# Designing a nanobody against a polymerase beta nucleotidyltransferase domain

The target is a polymerase beta nucleotidyltransferase domain-containing protein from Actinomycetota.

Target sequence, possibly a single domain: MGEIQTALRRIRTLSEEEFDTICRAHSVRVLTLFGSAVDPATDDPGDLDIGVMFEPGDPHDILGLLEDLVSVLGTERVDLLDAERATETARVRAIADGEGLYESEPMAYAEAAMAADALFMETAEMRRAALASLNP

Starting nanobody, numbered sequentially along the chain: QVQLVESGGGLVQAGGSLRLSCAASGFTFGFNRMYWYRQAPGKEREWVAAISLVTGRTEYADSVKGRFTISRDNAKNTVYLQMNSLKPEDTAVYYCYVQFRGEYWGQGTQVTVSA

Predicted structure:
Amino acid sequence: MGEIQTALRRIRTLSEEEFDTICRAHSVRVLTLFGSAVDPATDDPGDLDIGVMFEPGDPHDILGLLEDLVSVLGTERVDLLDAERATETARVRAIADGEGLYESEPMAYAEAAMAADALFMETAEMRRAALASLNP
Amino acid sequence: QVQLVESGGGLVQAGGSLRLSCAASGFTFGFNRMYWYRQAPGKEREWVAAISLVTGRTEYADSVKGRFTISRDNAKNTVYLQMNSLKPEDTAVYYCYVQFRGEYWGQGTQVTVSA
């Protein structure tokens, strides 16, 4: 079993208390697993892609959260994405297309996923227009 | 307690249609995605379709694109698989599946497509 496969099993078997301890320490509102780790066509992901959104108004302690995740998962191959500061495409991949690992209150994940999807759809016409101007 | 219950399987002639249902219960907050898998005798389980319960975004395996449609009814916590233009190679036990803080599989429903 590879290093990433072991970490994937570990993150999927963490207790609710362990998630609460880590996530509350860094004011995490939503934590997701995304990318190749959740792609049904992929058997051996290269990194463990994790998306995060923080409580409104709180600092984004990416480094502290990453250190705790690396420690608990036993691997440094963790790619932590601050979804609130990502592009709308990356945000929709990390949140709406991901698997929820943690939410600080009921419906936090669903609200974040719907917001990310809505933003992606609202900006789709601009992206199509930009591509069309490059390939007339 | 998480439970997934499939229904709607049966025997149908090639070219026919079936609609499978997967009722989910025991979750305290919404699933992100639900999946259909299938397993034919002597073969490995294979992915068929996926849907986000939040956004409604869908994905399909190439072998079923254009013939199968996955849909949801969030008020009933139920996902459907509408299977049209069925072929003998679609014969399998069909499973619904979710991944959220663990893996949960239904017990499956048999679909048999006769030539």

Every structure and outcome described here is a computational prediction, with nothing measured.

## 1. What do N32I, R57Y and Q99L do together?

In the starting nanobody, our first reference, Asn32 of CDR1 hydrogen-bonds to the target's Tyr109 and Gly98 backbone. Arg57 of CDR2 forms salt bridges with the target's Asp97 and Asp117, and Gln99 of CDR3 rests against its Arg12.

The variant ranks lower, and the model cannot place it reliably. Hydrophobic and aromatic side chains probably cannot replace those polar interactions, though no single mutation can be blamed.

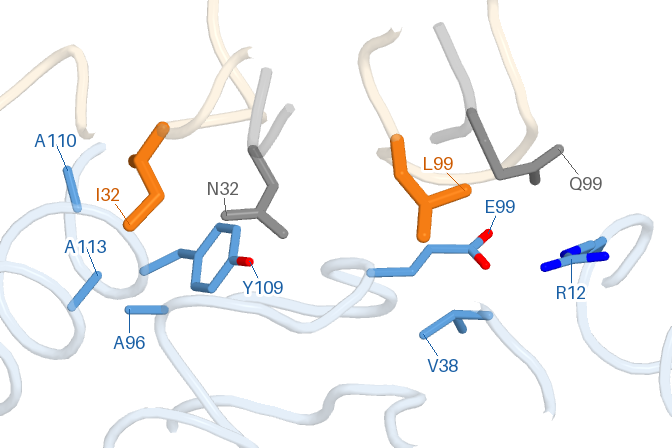
N32I and Q99L near the target's Arg12, Glu99 and Tyr109, with old side chains gray, new ones orange and target residues blue. Dashes in these pictures mark polar contacts in a single prediction; some don't hold up in repeat predictions, and the text doesn't count them.

## 2. How does the interface respond to G30L and V54I?

Gly30 in CDR1 has no lasting contact, while Val54 in CDR2 lies against the target's helical Ala110, Ala113 and Met114.

The modelled interface improves, and this variant becomes the reference. Leu30 reaches the target's Gly100, Glu103 and Tyr109, and Ile54 meets Tyr109, Ala110 and Ala113. The binder's Phe29 also gains the target's Met107. Both mutations add nonpolar bulk around Tyr109, which plausibly buries more surface.

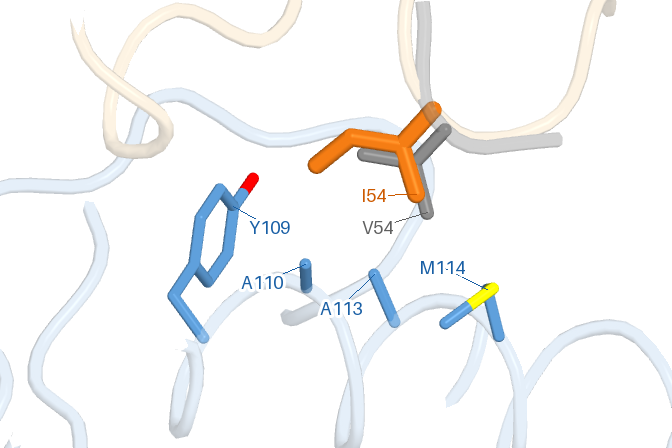
V54I beside the target's Tyr109, Ala110, Ala113 and Met114.

## 3. What follows from L30V, T55G and R57G?

All three shorten a binder side chain. Leu30 lies against the target's Gly100, Glu103 and Tyr109, Thr55 of CDR2 touches its Asp117, and Arg57 pairs with both Asp97 and Asp117.

By the model, this variant is far less likely to bind, and no dependable pose emerges. Valine has less reach, and the glycines remove packing and charge while probably loosening CDR2.

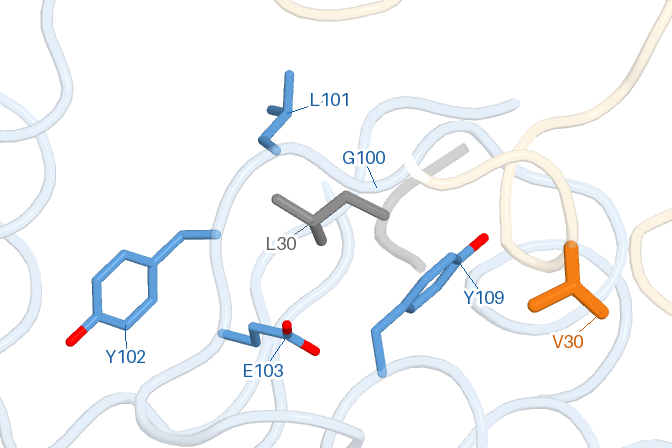
L30V, overlaid on the reference pose, near the target's Gly100, Glu103 and Tyr109.

## 4. What does G102L do in CDR3?

The binder's Gly102 makes a backbone-to-backbone hydrogen bond with the target's Arg12.

The ranking is about level, so the reference stays. Leu102 finds no stable partner, and the binder's Phe29 and Gln99 lose packing contacts too. The contacts do not explain why this costs so little, but the bond to Arg12 appears dispensable.

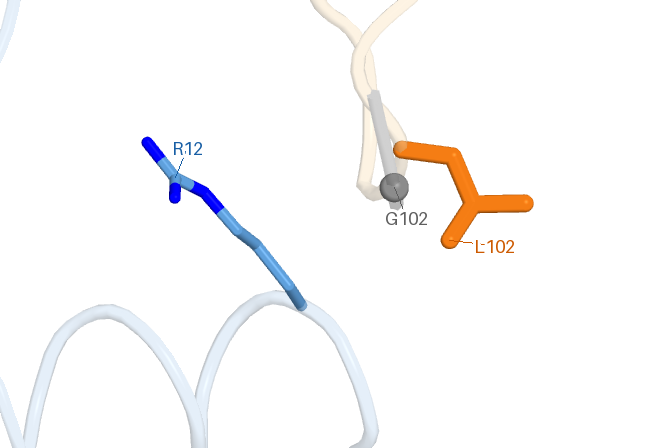
G102L beside the target's Arg12.

## 5. Where do R33M and F100I lead?

Arg33 in CDR1 hydrogen-bonds to the backbone of the target's Asp97. Phe100 in CDR3 only grazes the target's Gly100.

The variant ranks far lower, with its placement uncertain. Methionine is long like arginine but cannot donate a side-chain hydrogen bond, making it the likelier cause. Phe100 could also matter by supporting the shape of its loop.

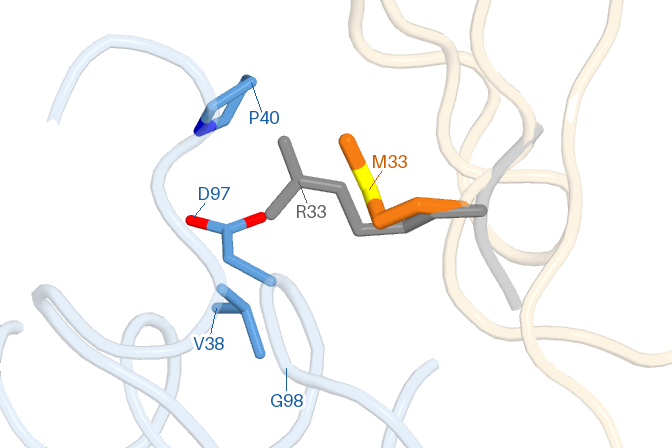
R33M, overlaid on the reference pose, near the target's Val38, Asp97 and Gly98.

## 6. What happens with S52I?

Ser52 in CDR2 is small and polar, and just brushes the target's Ala96.

This mutation is expected to enhance affinity, and it is carried forward. Ile52 packs against the target's Asp97. The binder's Arg33 now also touches the target's Val38 and Gly98 and hydrogen-bonds to the Val38 backbone, while its Gln99 leaves the target's Glu99. Isoleucine may fill spare room and help position Arg33. Even an acidic residue offers carbon atoms to pack against.

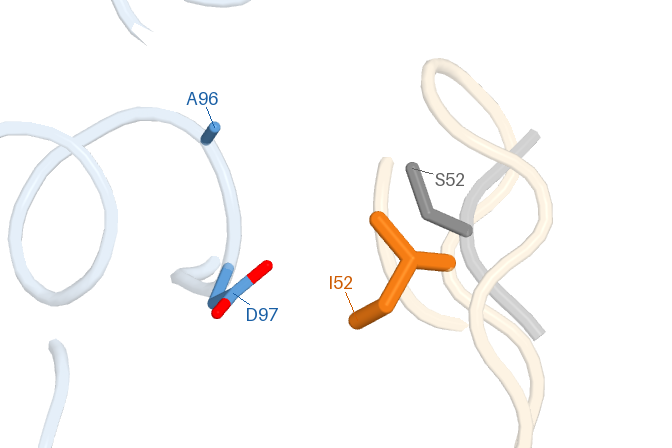
S52I beside the target's Ala96 and Asp97.

## 7. How do F29Y, F31L and F100Y combine?

In CDR1, Phe29 lies against the target's Met107 and Ala110, and Phe31 has no regular partner. Phe100 in CDR3 skims the target's Gly100.

The variant ranks higher and takes over as the reference. Tyr29 keeps only Met107, neither Leu31 nor Tyr100 holds a contact, and the binder's Leu30 extends to the target's Tyr102. The mutated residues' contacts do not account for the gain, which may come from subtly reshaped loops.

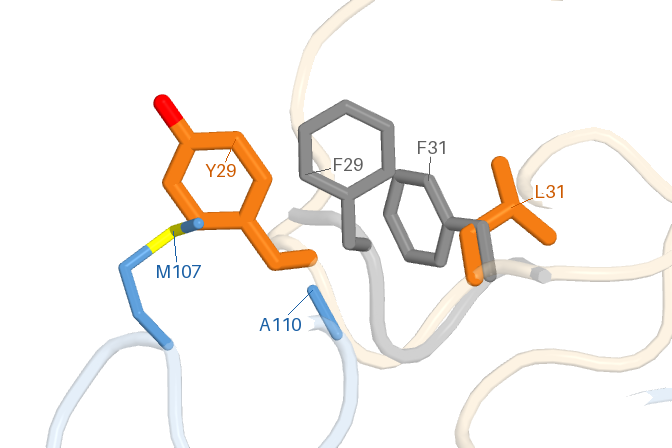
F29Y and F31L with the target's Met107 and Ala110.

## 8. What does R33Y make of the polar contacts?

The binder's Arg33 now hydrogen-bonds to the target backbone at Val38 and Asp97, and packs against Val38, Gly98 and Glu99.

The modelled interface deteriorates sharply, leaving no trustworthy pose. This time the position is tested alone. Arginine's flexible chain and branched tip can reach separate backbone carbonyls, and its charge suits the acidic surroundings. Tyrosine, like methionine earlier, presumably cannot match that.

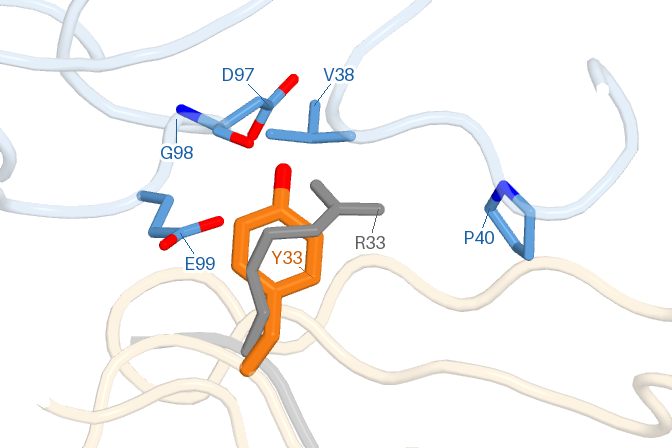
R33Y, overlaid on the reference pose, near the target's Val38, Asp97, Gly98 and Glu99.

## 9. What comes of L30I, I52G and G102E?

The binder's Leu30 covers the target's Gly100, Tyr102, Glu103 and Tyr109. Ile52 rests on its Asp97, and Gly102 bonds to its Arg12 backbone.

A large reduction in affinity is predicted. Ile30 retains only Gly100, Gly52 loses contact, and Glu102 hardly reaches Arg12 despite their opposite charges. The binder's Arg33 releases the target's Val38, and its Arg101 loses a salt bridge to Glu16. Thr55 gains the target's Ala113, but this seems little compensation for such widespread losses.

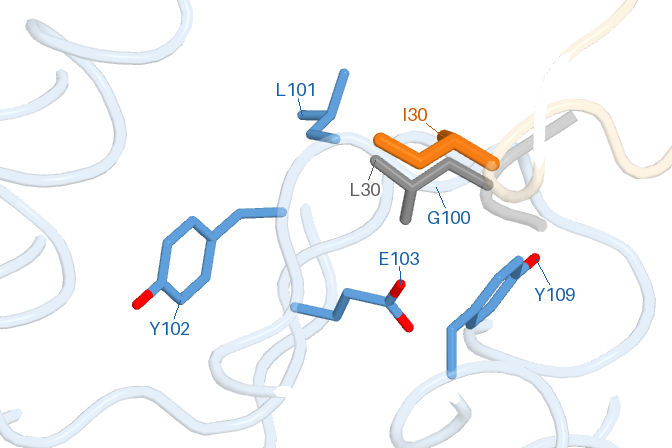
L30I near the target's Gly100, Tyr102, Glu103 and Tyr109.

## 10. How do L30M and Y35E fare?

Leu30 spans the target's strand around Tyr102 and the helical Tyr109. Tyr35, also in CDR1, packs on the target's Pro40 and hydrogen-bonds to its Val38 backbone.

This pair ranks well below the reference, a large drop. Met30 still packs broadly, on Leu101, Tyr102, Glu103 and Tyr109, but Glu35 makes no persistent contact. The binder's Asn32 and Arg33 lose their bonds to the target's Gly98 and Val38, respectively. Suspicion falls on the glutamate, which trades a ring for negative charge near an acidic surface.

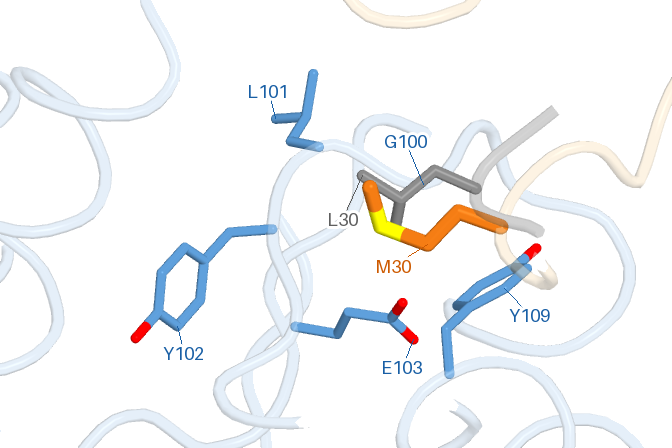
L30M near the target's Leu101, Tyr102, Glu103 and Tyr109.

## 11. What does L30G reveal?

This restores the binder's original glycine, removing the side chain that meets the target's Gly100, Tyr102, Glu103 and Tyr109.

The model finds binding less likely. Gly30 only brushes that patch, and the binder's Tyr35 loses its bond to the target's Val38. Because the mutation stands alone, it shows that leucine contributes here, probably by filling the space between strand and helix. It does not tell us what V54I added in variant 2.

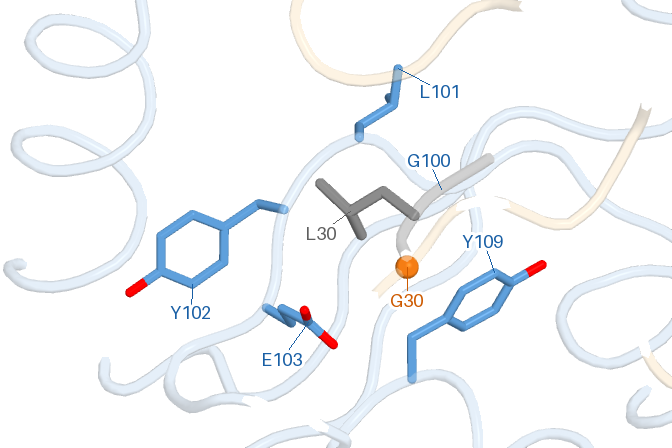
L30G near the target's Gly100, Tyr102, Glu103 and Tyr109.

## 12. What is the effect of L30I with R57K?

Both mutations preserve chemical class. The binder's Leu30 occupies the patch around the target's Tyr102 and Tyr109, and Arg57 bridges its Asp97 and Asp117.

The variant ranks lower. Lys57 keeps both salt bridges, but Ile30 misses Tyr102, as it did in variant 9, and the binder's Tyr29 leaves the target's Met107. Isoleucine branches closer to the backbone and may fit less well. Lysine's more limited hydrogen bonding could also contribute.

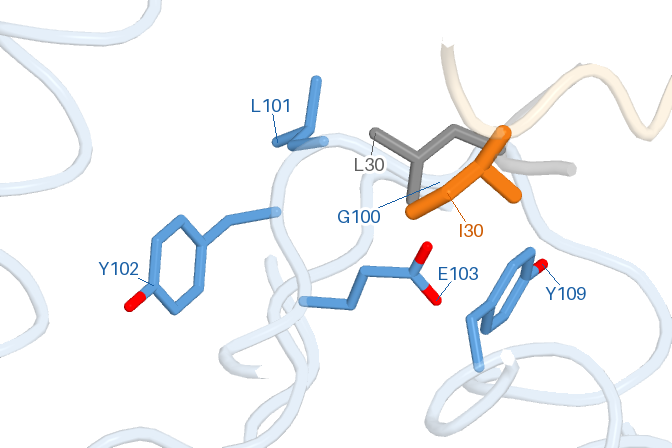
L30I with the target's Gly100, Tyr102, Glu103 and Tyr109.

## 13. How does the model treat Y29D and R57N?

The binder's Tyr29 leans on Met107 in a target loop, and Arg57 pairs with the target's Asp97 and Asp117.

Affinity is expected to fall steeply, and the model settles on no reliable arrangement. Aspartate is a poor partner for methionine, and asparagine lacks arginine's reach and charge. Either could explain the result.

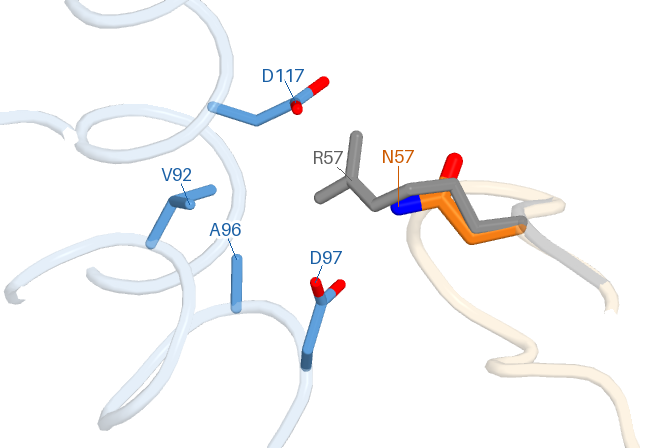
R57N, overlaid on the reference pose, near the target's Ala96, Asp97 and Asp117.

## 14. What do N32K, R57T and E59D bring?

The binder's Asn32 hydrogen-bonds to the target's Ala96 and Gly98 backbone, and both bonds to and packs on its Tyr109. Arg57 holds the target's aspartates, while Glu59 in CDR2 sits near the like-charged target residue Asp39.

The variant ranks far lower and has no convincing pose. Lysine is probably too long for the asparagine's site, threonine cannot form salt bridges, and Asp59 keeps the negative charge. Their separate effects remain unknown.

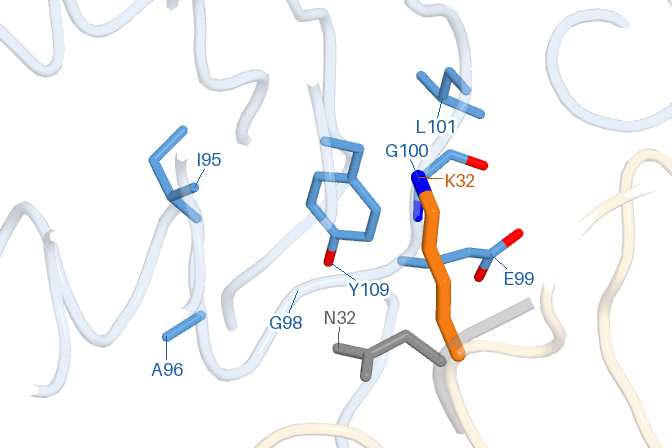
N32K, overlaid on the reference pose, near the target's Ala96, Gly98 and Tyr109.

## 15. What changes with Y35H?

Here a smaller ring replaces the binder's Tyr35, which packs on the target's Pro40 and bonds to its Val38 backbone.

Predicted affinity is essentially unchanged, and the reference keeps tyrosine. His35 preserves the Pro40 contact without the hydrogen bond, and the binder's Gln99 regains the target's Glu99. Set beside the glutamate of variant 10, this suggests that a ring against proline matters more than the bond.

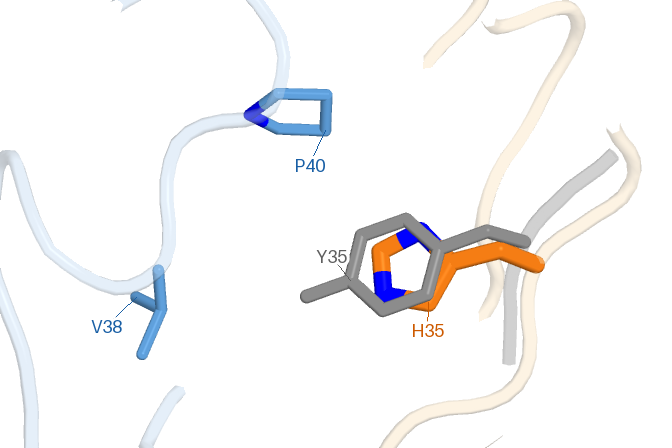
Y35H beside the target's Val38 and Pro40.

## 16. What results from N32G and E59D?

The binder's Asn32 links the target's Ala96, Gly98 and Tyr109 through hydrogen bonds. Glu59 lies close to the target's Asp39.

By the model, binding becomes much less likely, and the pose is unresolved. Glycine removes the amide that makes those links, which seems a greater disruption than shortening an acid. Still, E59D is never tested alone and cannot be cleared.

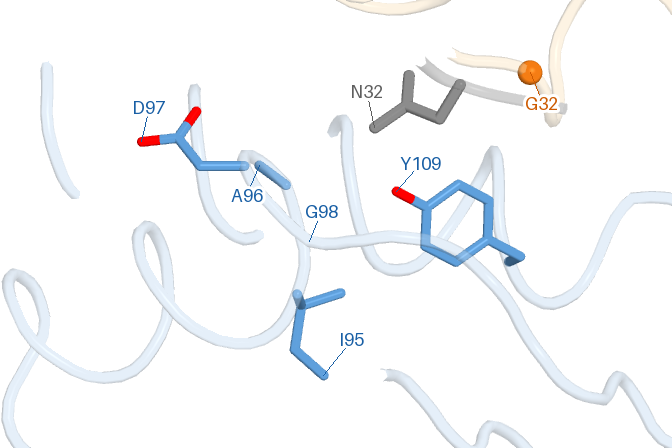
N32G, overlaid on the reference pose, near the target's Ala96, Gly98 and Tyr109.

## 17. How do I54F and Q99I play out?

The binder's Ile54 sits on the target's Tyr109, Ala110 and Ala113. Its Gln99 touches and hydrogen-bonds to the target's Arg12.

The modelled interface improves, giving a new reference. Phe54 keeps the same partners, while Ile99 gives up Arg12 and packs on the target's Val38. A flat ring may cover the small alanines more fully, and isoleucine suits valine, but the credit cannot be divided.

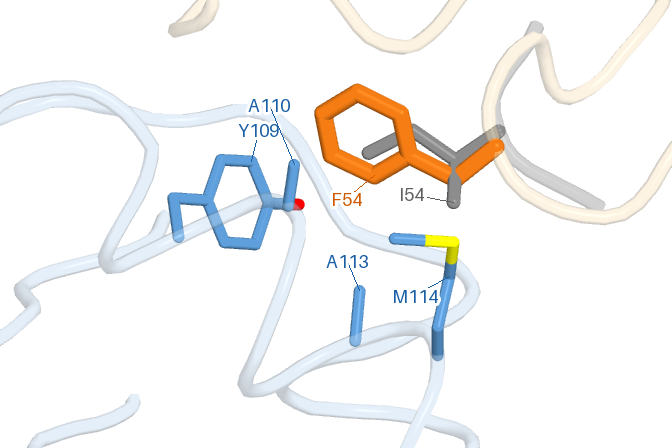
I54F against the target's Tyr109, Ala110 and Ala113.

## 18. What does N32H do to the hydrogen bonding?

The binder's Asn32 bonds to the target's Tyr109 and to its backbone at Ala96 and Gly98. Its own backbone also bonds to the target's Glu99.

The variant ranks far lower, and the model cannot position it with confidence. Histidine can donate and accept hydrogen bonds, but its ring is bulkier and spaces them differently. Together with the variants carrying isoleucine, lysine and glycine, this isolated mutation suggests that the site needs asparagine's particular geometry.

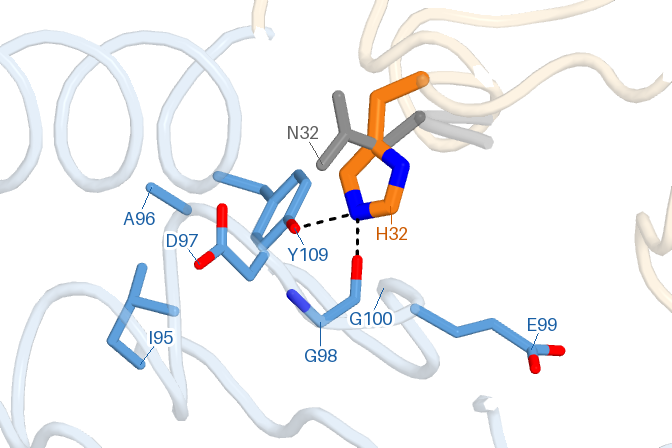
N32H, overlaid on the reference pose, near the target's Ala96, Gly98, Glu99 and Tyr109.

## What does this target want from a binder?

The best design overall is variant 17, which ranks far above the start and has a confidently predicted interface. It carries F29Y, G30L, F31L, S52I, I54F from the earlier V54I, Q99I and F100Y.

Final sequence: QVQLVESGGGLVQAGGSLRLSCAASGFTYLLNRMYWYRQAPGKEREWVAAIILFTGRTEYADSVKGRFTISRDNAKNTVYLQMNSLKPEDTAVYYCYVIYRGEYWGQGTQVTVSA

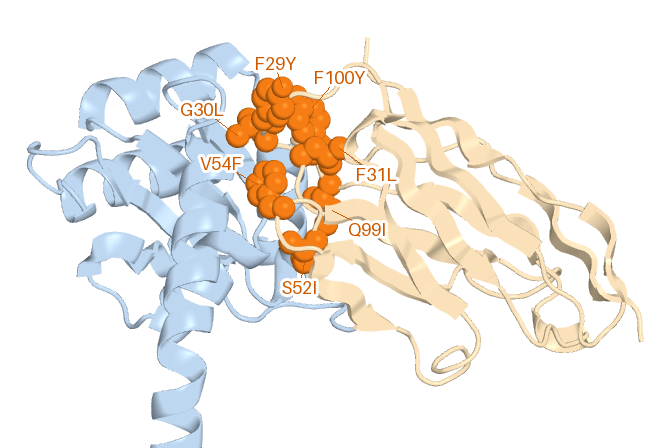
The final complex, with the target pale blue, the binder pale orange and side chains that differ from the start as orange spheres.

The predictions favor a polar core directed at the target's backbone from Ala96 to Glu99, with asparagine at binder position 32 and arginine at 33. They also favor arginine at 57, facing the target's Asp97 and Asp117, although that position is never mutated alone.

Around this core, they favor well-fitted packing. Binder Leu30 lies between the target's Gly100–Glu103 strand and Tyr109, and Ile52 rests against Asp97. A ring at binder position 35 meets the target's Pro40, as does framework Trp47. With less direct evidence, they support binder Phe54 on the target's alanine-rich helix, Ile99 on its Val38 and an aromatic residue at 29 on its Met107. Hydrogen bonds from CDR3 to the target's Arg12 appear optional.

The predictions argue against replacing the binder's Asn32 or Arg33, even with other hydrogen-bonding residues, and against stripping the side chain from position 30. Combinations that remove the charge at 57, shrink 52 to glycine, or put an acid at 29 or 35 also rank lower and are best avoided.